The target was the probable LRR receptor-like serine/threonine-protein kinase At3g47570 from Malvaceae, possibly a single domain of it: MLIKLALNENNLQGSIPISLGNCQNLLLLDLSNNNLSGSIPYEVLRLQSLSIWLDLSSNYLTGELPGEVEKLKNLGRFYCSQNRLSGLLPRNLGSCVSLETLSLDNNLFEGPIPSSWSSLRGLVQLDLSDNNLSGGIPAFFATFGALKYLNLSFNDFDGVIPSEGVFKNASATFVQGNNC

The starting design was a 75-residue minibinder: MKVGKNYVYEEDGNIVIMVDLNEDIDESIKEIKDLIEYYKKEYEKNPSEDTEVIIEMLEHLLEVLKEIKREREAQ

The site had two parts. Binder strand 3 paired with the target's backbone at L2, K4 and A6, leading into a loop beside target N10. Binder helix 2 lay across a largely nonpolar surface that included target M1, I3, P17, L20, C23 and L26, with polar contacts at S15 and S19. All structures and changes in binding described here were computed, not measured.

Following M18K, the binder was predicted to bind the target less tightly than the starting design. Binder M18, on strand 3, had only grazed target A6. The lysine instead brushed target N8, E9 and N10, and the binder sat in a different pose, making the loss hard to assign to any one contact.

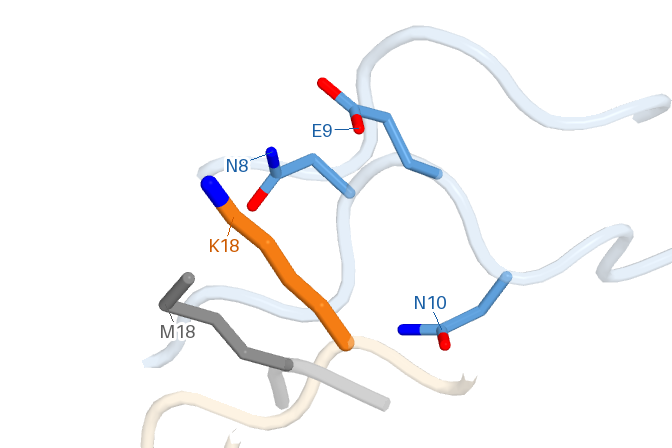
M18K is shown with the old binder laid onto the new pose, the old side chain in gray, the new one in orange and target N8, E9 and N10 in blue. In every panel, a dashed line is a polar contact in that particular model; some don't hold up in repeat predictions, and the text doesn't count them.

Computationally, the binder carrying N14D bound far less favorably than the running best, still the starting design. Binder N14, on strand 3, had rested against target L27, whereas the variant could not be placed on the target with confidence. A charge beside leucine may have been costly in this sequence, but there were no reliable new contacts to confirm it.

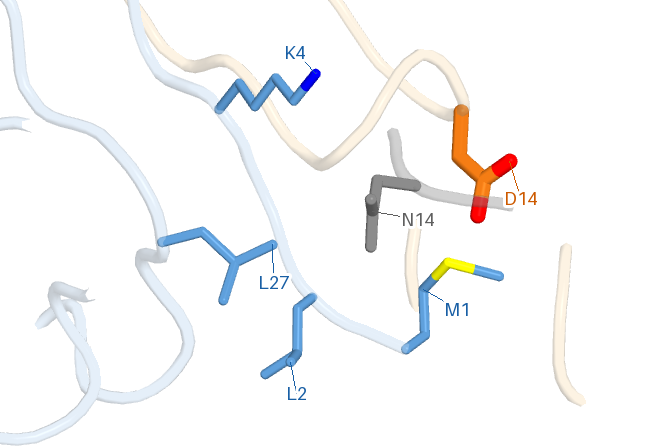
The N14D variant is laid onto the earlier pose, beside target M1, L2, K4 and L27.

Against the target, the V64H form was predicted to perform far worse than the running best. Binder V64, on helix 2, had nestled against target P17, S19 and L20, and with histidine no dependable pose emerged. The larger, more polar ring probably did not fit a space suited to a compact hydrophobic group.

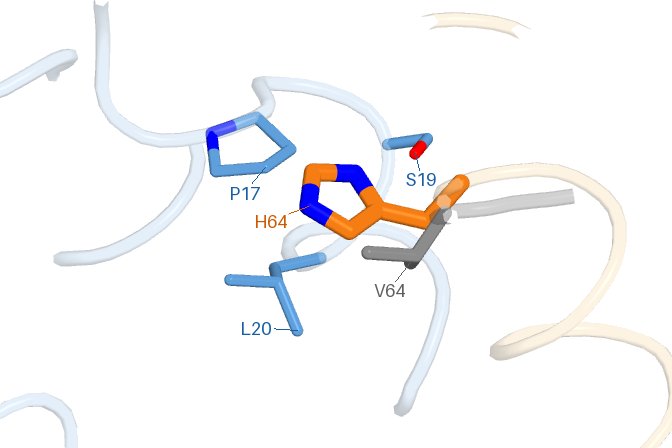
The V64H variant is laid onto the earlier pose, beside target P17, S19 and L20.

With I15M, the binder was expected to bind about as tightly as the running best, and the mutation was not kept. This strand 3 position retained its backbone hydrogen bonds to target L2 and K4, while its side chain shifted from target M1 to I3. Binder V53 lost target I3, but new contacts formed, including a salt bridge from binder E11 to target K4. With the strand pairing intact, these changes may have balanced out.

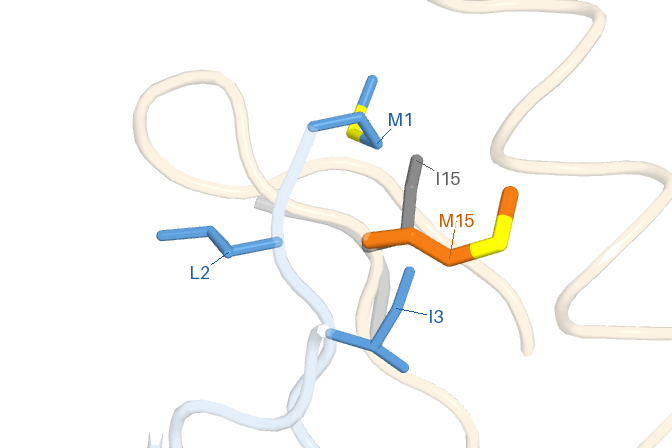
I15M is shown with target M1, L2 and I3.

In the modelling, the binder carrying E67M bound unfavorably compared with the running best. Binder E67, on helix 2, had lain against target P17 and hydrogen-bonded to the backbone of I18 and S19 and to the S19 side chain. Methionine kept only the proline contact, and binder V64 lost target S19. A carboxylate suits the exposed amides at the start of a target helix, a role that methionine presumably could not fill.

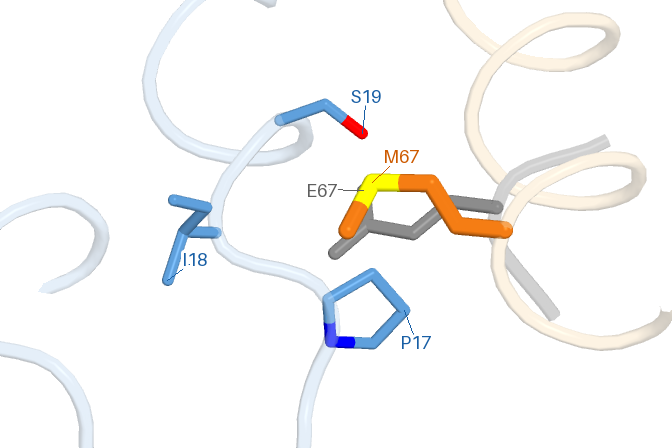
E67M is shown with target P17, I18 and S19.

The Y7E form performed better than the running best in the prediction and took its place. Neither tyrosine nor glutamate at this strand 2 position made a lasting contact with the target, so the contacts did not explain the gain.

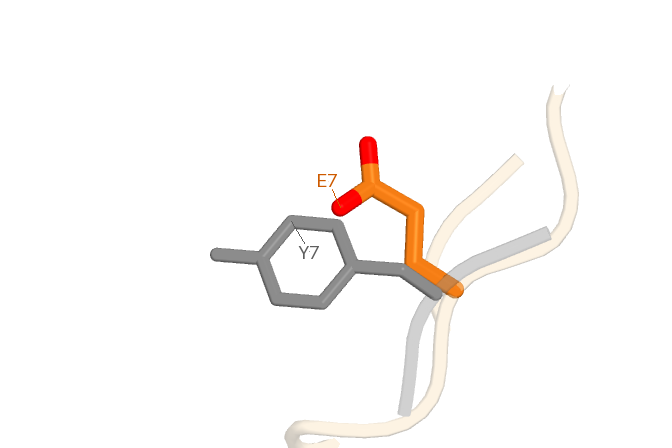
Y7E is shown with no target residue close enough to draw.

Following V16I, the binder was predicted to bind less tightly than the new running best. Binder V16, on strand 3, had leaned on target K4, while isoleucine only skimmed target L2. Despite some added packing elsewhere, binder I17 lost its backbone hydrogen bond to target A6, and binder V53 and H60 lost target I3 and C23, respectively. The extra bulk may have disturbed how both strand and helix were seated.

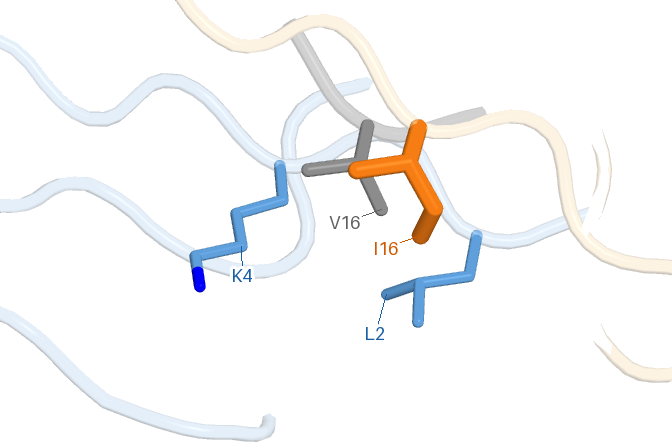
V16I is shown with target L2 and K4.

Computationally, the binder carrying M18K, this time on top of Y7E, bound favorably compared with the running best, and both mutations were carried forward. Binder M18 had been in close contact with target A6, which lysine only grazed. However, binder E11 gained a salt bridge to target K4, and binder I15 gained contact with target I3, so the benefit may have been indirect. The same mutation had hurt with Y7 present, showing that its predicted effect depended on the surrounding sequence.

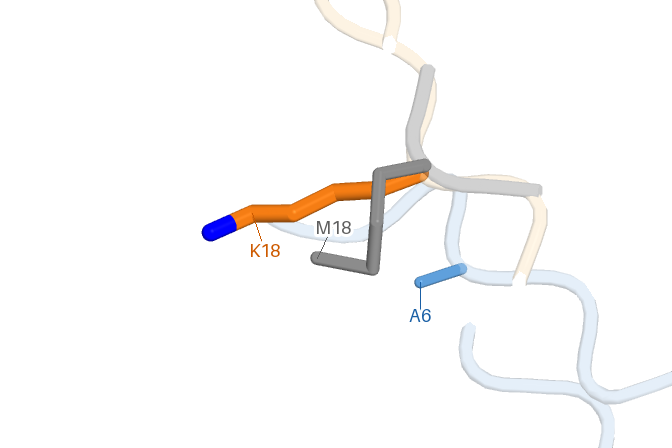
M18K is shown with target A6.

Against the target, the L21K form was modelled as performing worse than the running best. Binder L21, in the loop after strand 3, had sat against target N10 and L12 and made a backbone hydrogen bond to N10. In an altered pose, lysine lay against target N10 and N11 and bonded to the backbone of E9. That apparently did not repay the loss of the original bond and the hydrophobic contact between leucines.

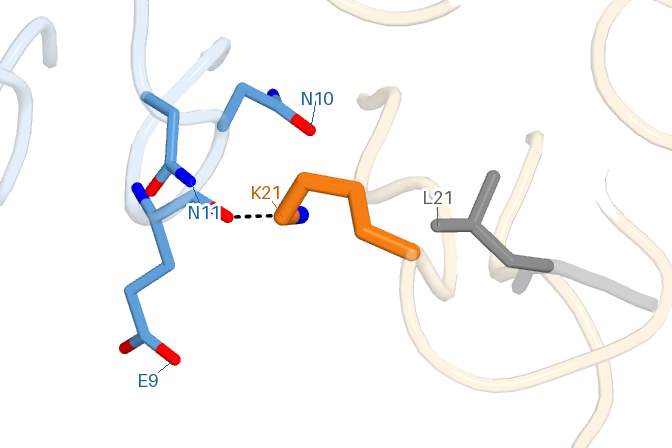
L21K is shown with target E9, N10 and N11, the old binder laid onto the new pose.

After K18E, the binder was expected to bind far less tightly than the running best. Both side chains made only glancing contact with target A6, though binder I15 lost its hold on target I3. Reversing the charge may have brought repulsion from target E9 or the binder's own acidic residues, but the contacts alone did not account for so large a drop.

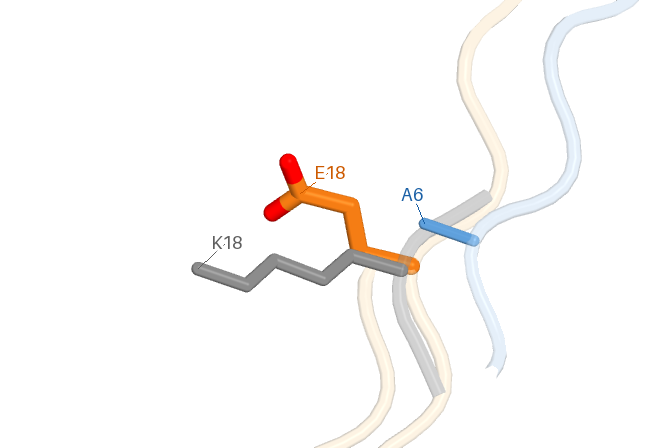
K18E is shown with target A6.

The binder carrying D20K was computed to bind more favorably than the running best, and replaced it. Binder D20, in the loop, had scarcely reached target N10, whereas lysine hydrogen-bonded to the backbone of target E9. Its longer reach and ability to donate hydrogen bonds probably helped, as may the switch to a positive charge near an acidic target residue.

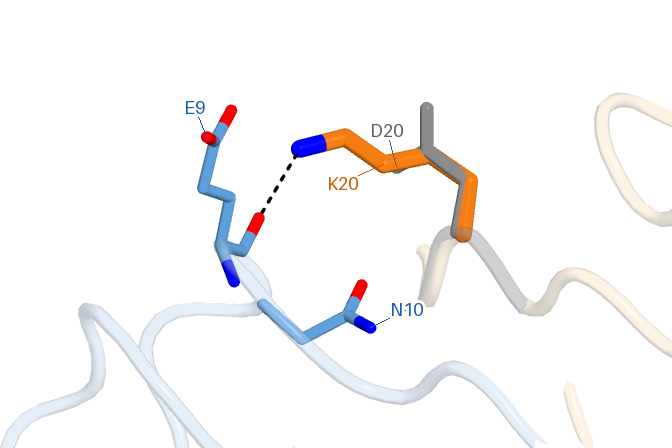
D20K is shown with target E9 and N10.

The N14D form, now built on Y7E, M18K and D20K, was predicted to perform on a par with the running best and was not kept. Aspartate preserved the asparagine's contact with target L27 and also met target K4, whose positive charge could suit it. Given the large loss from N14D earlier, the accumulated mutations may have made the interface more tolerant, though none could be singled out.

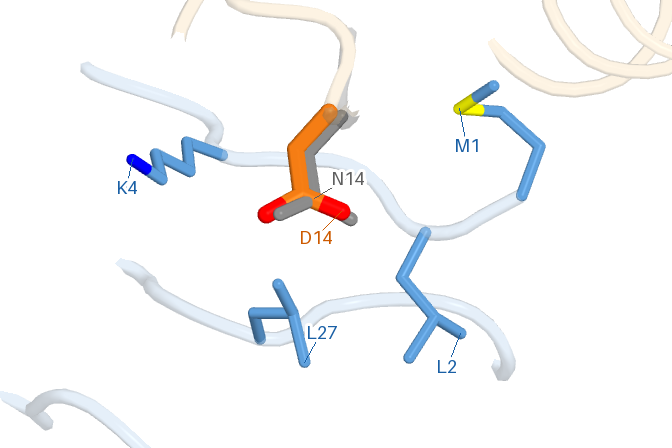
N14D is shown with target M1, L2, K4 and L27.

Following E67L, the binder was predicted to bind far less tightly than the running best. Leucine lost the glutamate's hydrogen bonds to target I18 and S19 and only brushed P17 and S19. Binder V64 also parted from target S19, and binder I15 from target I3. Together with E67M, this suggested that a hydrophobic side chain could not substitute for a good hydrogen-bond acceptor here.

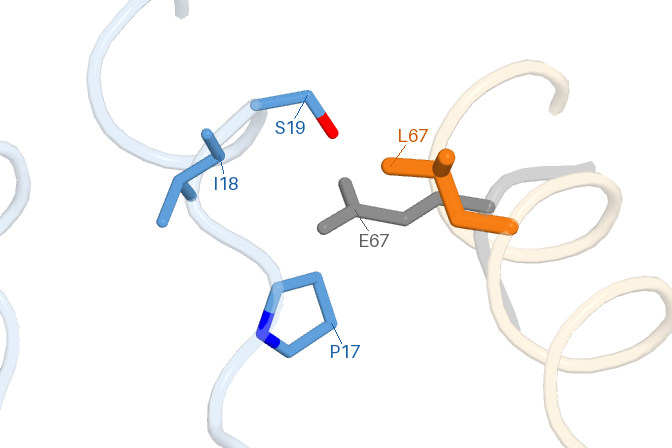
E67L is shown with target P17, I18 and S19.

Computationally, the binder carrying I54A bound comparably to the running best, which stayed unchanged. Neither residue at this helix 2 position consistently touched the target, which may be why shortening the side chain mattered little.

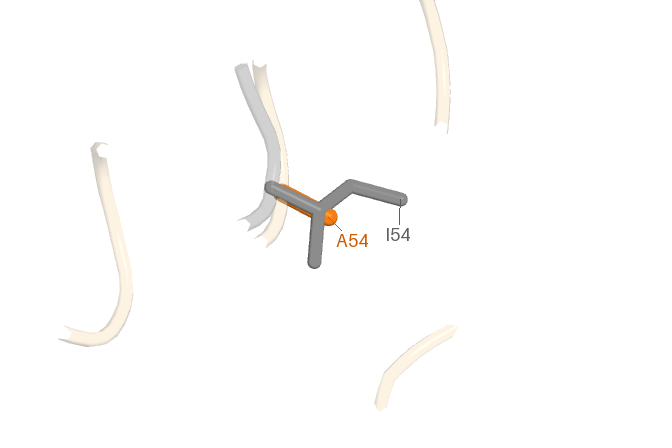
I54A is shown with no target residue near enough to draw.

Against the target, the E59K form was expected to perform on a par with the running best, and it was not adopted. Also on helix 2, this position had no stable target contact before or after, so the reversed charge probably went largely unfelt at the interface.

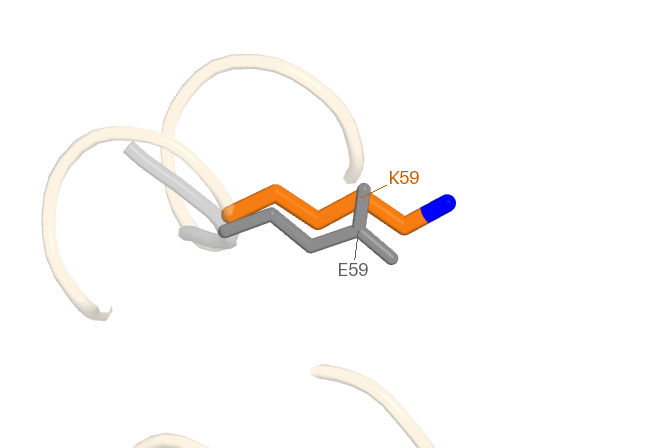
E59K is shown with no target residue within drawing range.

The best design overall carried Y7E, M18K and D20K: MKVGKNEVYEEDGNIVIKVKLNEDIDESIKEIKDLIEYYKKEYEKNPSEDTEVIIEMLEHLLEVLKEIKREREAQ

It was predicted to bind far better than the starting design, with a confidently modelled interface.

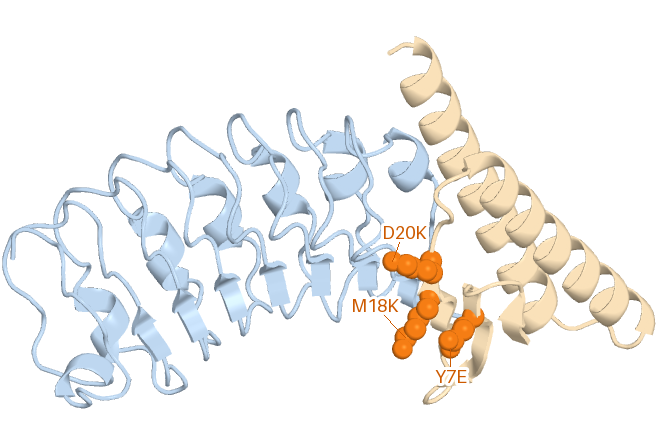
The whole final complex is shown with the target in pale blue, the binder in pale orange and the Y7E, M18K and D20K side chains as orange spheres.

The predictions favored a binder strand whose I15, I17 and V19 paired with the target backbone at L2, K4 and A6. Binder position 15 tolerated methionine, while 16 preferred valine to isoleucine. In the following loop, they favored lysine at 20 to reach the backbone of target E9 and leucine at 21 against target N10 and L12. Binder E7 helped without steady target contact, and K18 helped only once E7 was present, alongside a salt bridge from binder E11 to target K4.

On helix 2, the favored design covered the target's nonpolar surface with V53, M57, V64 and I68, although only 64 was varied, and used E67 to hydrogen-bond to target I18 and S19. Binder positions 54 and 59 tolerated the mutations tried. The predictions argued against histidine at 64, hydrophobic replacements at 67, lysine at 21 and glutamate at 18. Aspartate at 14 was at best neutral, and its predicted effect, like that of lysine at 18, changed with the rest of the binder.